Designing a minibinder against a bacterial GNAT family acetyltransferase

A histidine stands out on the target's surface here, at the start of a helical stretch that also offers leucine, isoleucine and valine side chains to a partner. The target is a bacterial GNAT family acetyltransferase, and the binder is a helical protein of 65 residues. All structures and verdicts on binding below come from prediction, and none has been tested at the bench.

Target sequence: MPNESTADIIKTVTNKESNLVIRPFTASDTDVVILIWGQCGLIKPWNNPHLDIVRKLSFQPDWFLVGELYGEVIATAMFGCDEHRGWLNYFAVTPKFQKLGYGSQLMAFGEMKLIEKGCPKLNLQIRADNSTAAIFYKTVGYTQDTVISLGKRLIKDEALDKPIDKTINKPINNAQQKN

Starting binder: MTEKTYQKLQKKLKKVVKSGDSKDKRDYVREVMELAREGKLTFSQAVAAVADLAEAMKERRARGQ

That histidine is His50. At the outset, the binder's second helix puts Met33 against the target's Leu51, Val54 and Arg55, while Lys25 and Val29 meet the target's Ser58. From the binder's third helix, Phe43 and Val47 flank the histidine, and Val50 and Ala54 continue along the target toward Pro61. Each candidate is one edit to the working design, meaning the best binder so far, and is compared with it.

Candidate 1. With Ser44→Asn, on the binder's third helix, computed binding stays about level. The serine only grazes the target's Asp31 and His50, whereas the longer amide of asparagine hydrogen bonds to both. A likely reason this earns nothing is that exposed polar groups already have good partners in water. The edit is not kept.

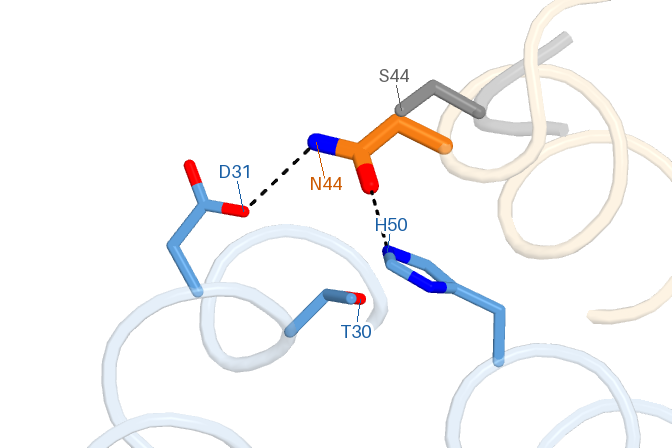
Ser44→Asn beside the target's Thr30, Asp31 and His50, with the old side chain in gray, the new one in orange and target residues in blue. These views use one predicted model apiece and draw its polar contacts as dashes; a bond that most other predictions lack is treated as absent in the text.

Candidate 2. Ala48→Gln, one turn further along that helix, leaves the modelled interface essentially unchanged. The binder moves somewhat, but glutamine brushes the target's Ala27 as lightly as alanine does. Its extra length finds no real partner, so the working design retains alanine.

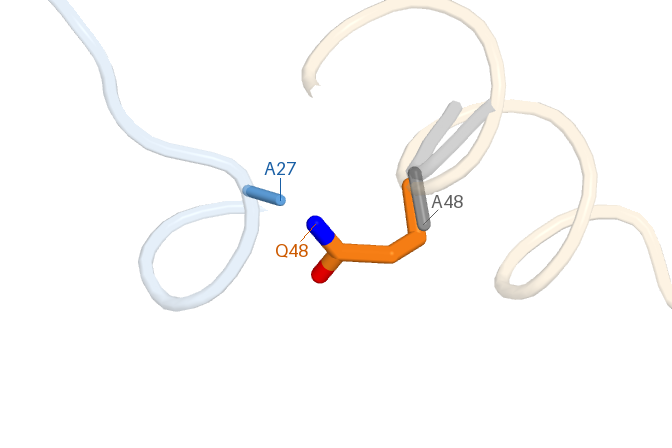
Ala48→Gln shown with the target's Ala27.

Candidate 3. The edit is Met33→Ala, on the second helix, and computed binding goes down sharply. Methionine spreads across the target's Leu51, Val54 and Arg55, while alanine manages only a faint touch on Leu51. The binder's Arg37 comes to rest against that leucine without making up the loss. A methyl group is probably too short to cover this part of the target helix, and methionine stays.

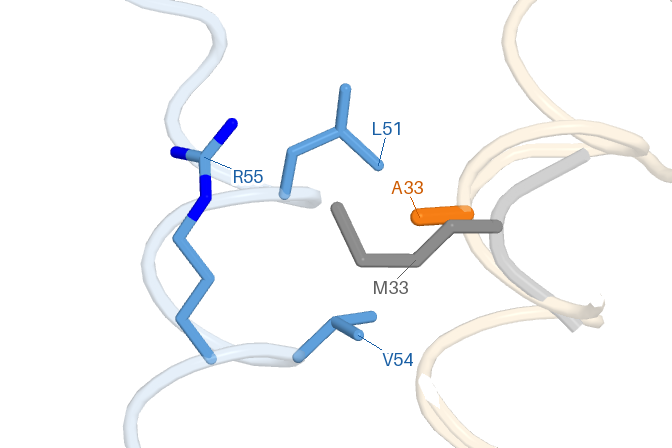
Met33→Ala with the target's Leu51, Val54 and Arg55.

Candidate 4. Under Val50→Tyr, on the third helix, the modelled interface deteriorates. Valine sits against the target's Val54, Leu57 and Ser58. The tyrosine version docks in another place, with its ring against the target's Ala108, Glu111, Met112 and Ile115 and a hydrogen bond to Glu111. I infer that the original site has no room for the ring, and the alternative is a poorer fit. The edit is dropped.

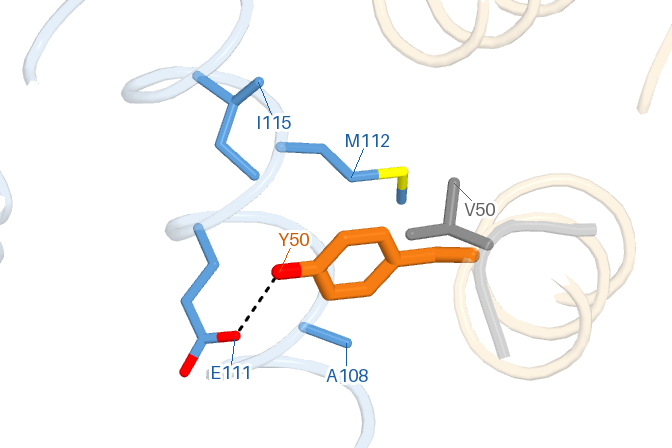
Val50→Tyr with the target's Ala108, Glu111, Met112 and Ile115, the old binder being laid onto the new pose.

Candidate 5. Next door, Ala51→Leu sends computed binding a long way down. The alanine is only just in reach of the target's Ala27 and Leu57. With leucine, the prediction cannot place the binder reliably, so there are no trustworthy new contacts to interpret. Its branched shape may be awkward here, but that is a guess. Alanine remains.

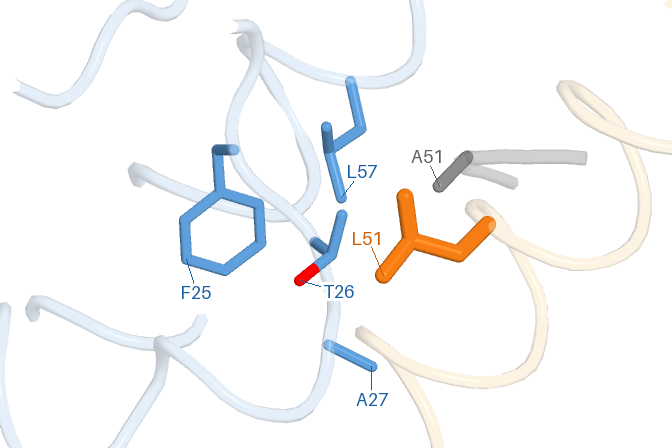
Ala51→Leu near the target's Phe25, Thr26, Ala27 and Leu57.

Candidate 6. Val29→Leu, on the second helix, makes the modelled interface much poorer. Valine rests on the target's Ser58, and with leucine no dependable binding arrangement emerges. The chemistry is similar, which suggests that the difference in length and branching is responsible. The working design is left alone.

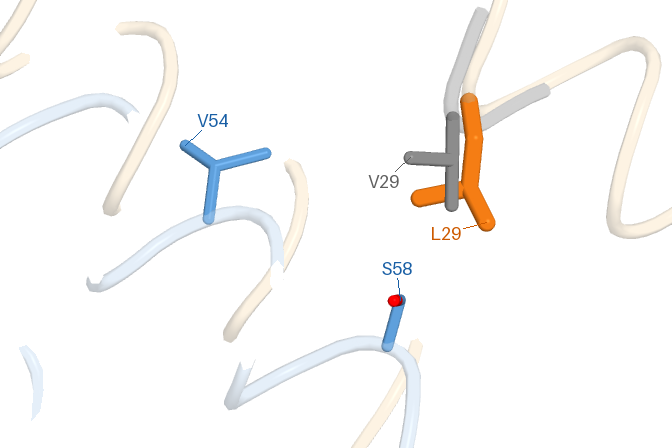
Val29→Leu next to the target's Val54 and Ser58.

Candidate 7. With Ala51→Tyr, the modelled interface improves. Where alanine skims the target's Ala27 and Leu57, tyrosine lies against both and against Thr26 as well. Elsewhere, the binder's Ser44 gains a hydrogen bond to His50, and its Val47 loses contact with Ala27. Since leucine fares so badly here, bulk alone is not the explanation; a flat ring plausibly fits better between the target's loop and helix. Tyr51 joins the working design.

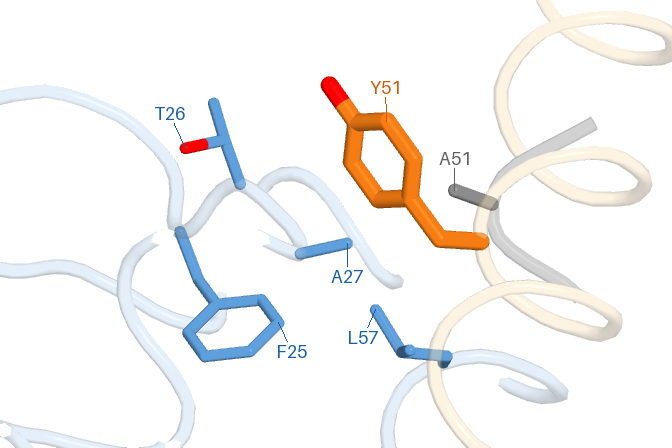
Ala51→Tyr among the target's Phe25, Thr26, Ala27 and Leu57.

Candidate 8. Gly39→Ser falls in the loop between the binder's second and third helices, and computed binding drops steeply. Neither residue holds a lasting contact with the target, so the contacts offer no explanation. Glycine can adopt backbone angles that are costly for other residues, and this turn may depend on them. The glycine is retained.

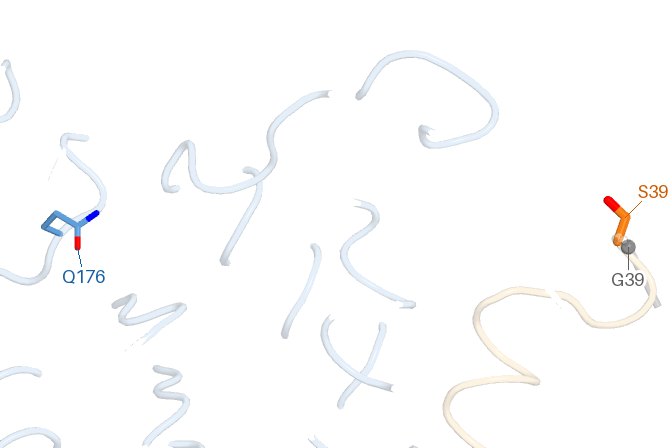
Gly39→Ser with the target's Gln176.

Candidate 9. Ser44→Asn, now alongside Tyr51, makes no appreciable difference to computed binding. The serine already hydrogen bonds to the target's His50, and asparagine keeps that bond while adding one to Asp31. The binder's Arg37 also ceases to sit near the like-charged Arg55 of the target. Both changes look attractive on paper, yet they bring no net gain, and serine stays.

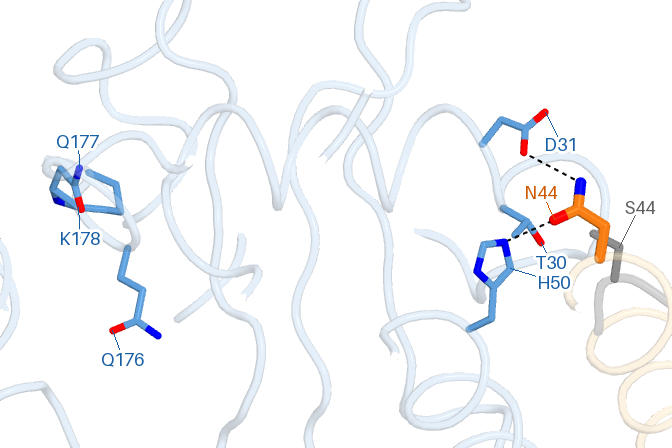
Ser44→Asn with target residues including Thr30, Asp31 and His50.

Candidate 10. After Met33→Glu, the modelled interface holds roughly steady. Glutamate gives up methionine's contacts with the target's Leu51 and Arg55 but still lies against Val54. Set beside the alanine result, this suggests that reaching Val54 matters more than being wholly nonpolar, and glutamate's methylene groups may be enough for that. No salt bridge to Arg55 appears. Methionine is carried forward.

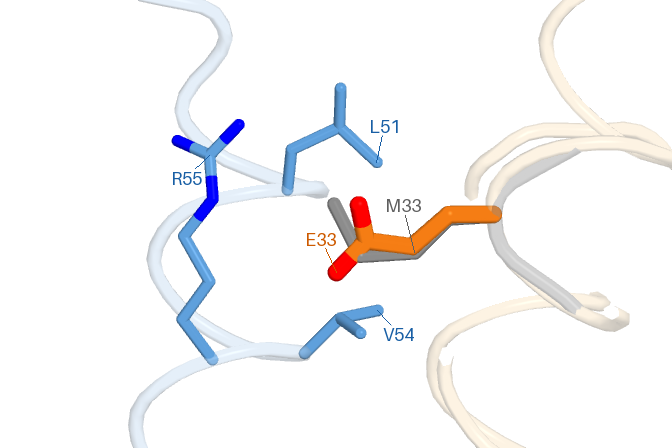
Met33→Glu with the target's Leu51, Val54 and Arg55, the old binder being laid onto the new pose.

Candidate 11. Computed binding scarcely moves with Leu41→Ala. This position shares the binder loop with Gly39, and neither leucine nor alanine engages the target consistently. The loop evidently tolerates trimming here, though the result says little about the stability of the free binder. The edit is not adopted.

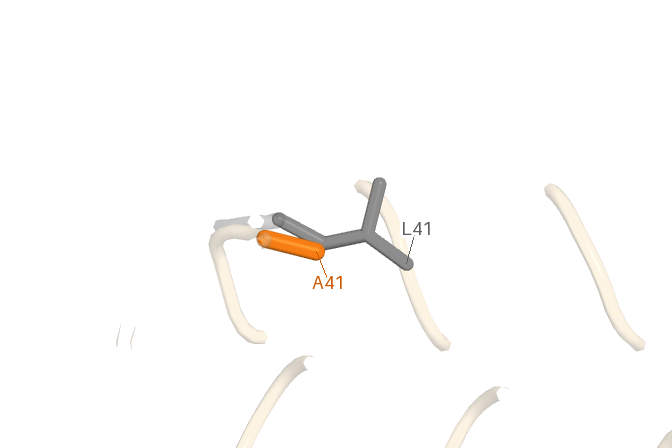
Leu41→Ala, with no target residue near enough to be drawn.

Candidate 12. For Ser44→Tyr, computed binding goes down. The hydrogen bond to the target's His50 disappears, the ring leans on Thr30 instead, and the binder changes position. Serine and asparagine are interchangeable at this spot, so it seems to suit a compact polar group better than a large ring. The working design keeps serine.

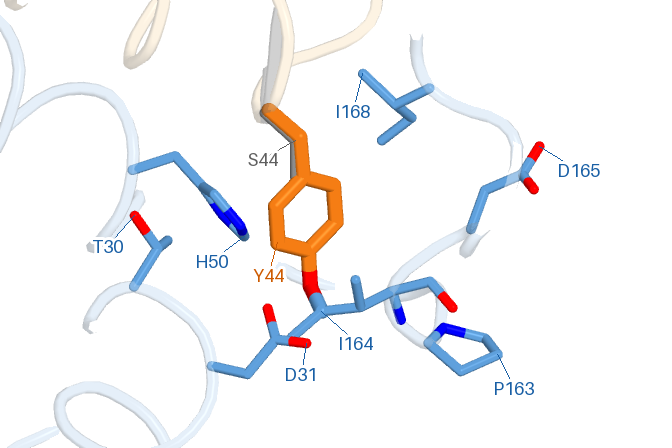
Ser44→Tyr with target residues including Thr30, Asp31 and His50, the old binder being laid onto the new pose.

Candidate 13. The modelled interface deteriorates with Phe43→Ser, near the start of the third helix. Phenylalanine covers the target's His50 and Leu51, but serine reaches only the histidine. The binder slides, its Ser44 loses the hydrogen bond to His50, and its Arg37 moves away from the target's Arg55. Uncovering the nonpolar Leu51 is a plausible cause of the decline. Phenylalanine stays.

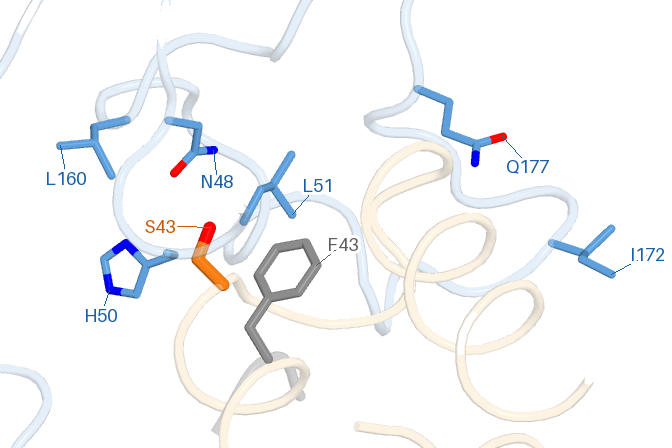
Phe43→Ser with target residues including Asn48, His50 and Leu51.

Candidate 14. Val29→Leu, this time with Tyr51 present, lowers computed binding heavily. Leucine does rest on the target's Ser58, just as valine does, but the binder is displaced and its Arg37 is no longer close to the target's Arg55. Those contacts do not account for so large a loss. Taken with the earlier leucine result, it hints that valine sets a close spacing between the helices, and it remains in place.

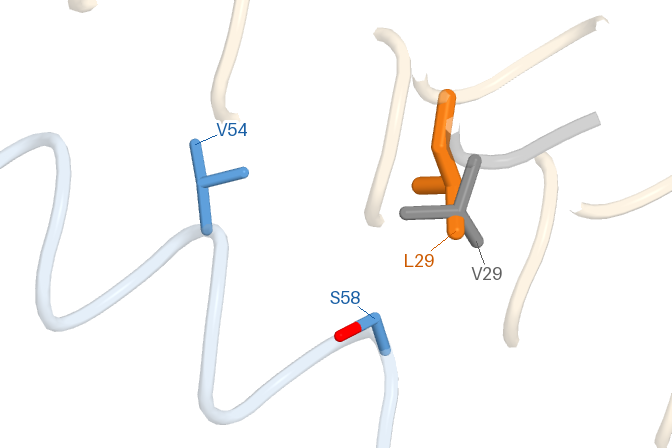
Val29→Leu shown with the target's Val54 and Ser58.

Candidate 15. With Ala48→Trp, computed binding goes up. Alanine hardly reaches the target's Ala27, whereas the indole lies over both Ala27 and Ser28 as the binder adjusts its position. Such small target residues leave room for a broad ring, which may supply a surface that flexible glutamine does not, although glutamine was tested without Tyr51. Trp48 enters the working design.

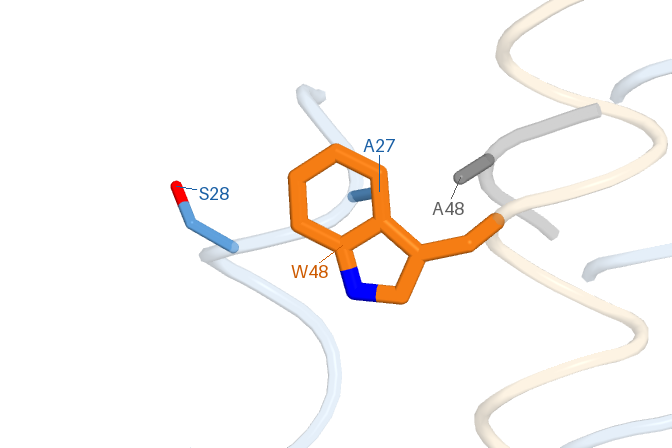
Ala48→Trp beside the target's Ala27 and Ser28.

Candidate 16. Ala49→Leu is the adjacent edit on the third helix, and the modelled interface improves. Neither side chain keeps up any contact with the target. The binder resettles, and its Lys25 and Val50 both let go of the target's Ser58, the lysine losing a backbone hydrogen bond too. The contacts leave the gain unexplained, though leucine might act through the packing of the binder's own helices. The edit is kept.

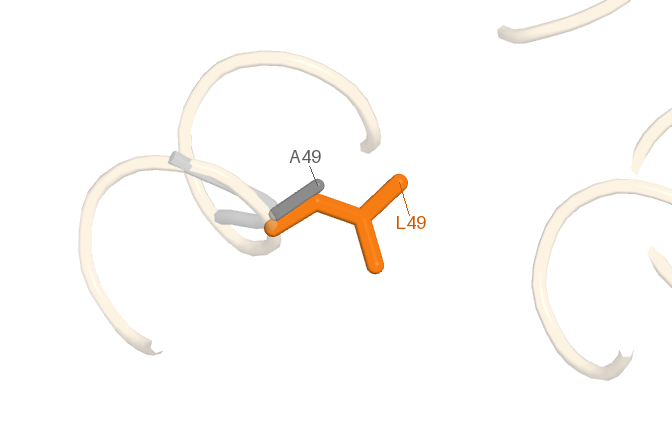
Ala49→Leu, with no target residue close enough to appear.

The best design overall combines Ala51→Tyr, Ala48→Trp and Ala49→Leu. Its interface is predicted with confidence and is far better in the model than that of the starting binder.

Final binder: MTEKTYQKLQKKLKKVVKSGDSKDKRDYVREVMELAREGKLTFSQAVWLVYDLAEAMKERRARGQ

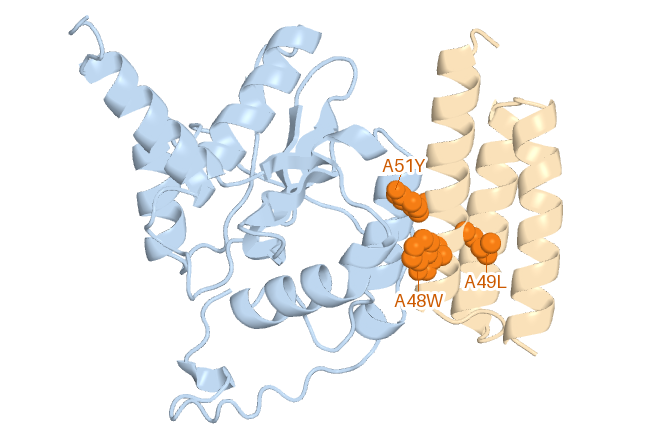
The whole final complex, with the target in pale blue, the binder in pale orange and the side chains that differ from the start as orange spheres.

For this target, the predictions favor a binder that covers the helical stretch from His50 to Pro61 and extends onto the neighbouring Thr26, Ala27 and Ser28. Broad aromatic rings suit that extension, namely Trp48 and Tyr51 on the binder. Along the target helix, they favor an aromatic at binder position 43 over His50 and Leu51, a side chain at 33 long enough to reach Val54, and compact valines at 29 and 50. The binder's Val47 and Ala54 also line the interface, and its Lys58 forms a salt bridge with the target's Asp62, but these positions are untested. So are the remaining like-charge pairings of binder Arg37 with target Arg55 and binder Glu55 with target Asp62.

Away from the nonpolar patch, the predictions favor a small polar residue at binder position 44, where extra hydrogen bonds bring no computed benefit, along with glycine at 39 and leucine at 49. They argue against leucine at 29 or 51, tyrosine at 44 or 50, and cutting back to alanine at 33 or serine at 43.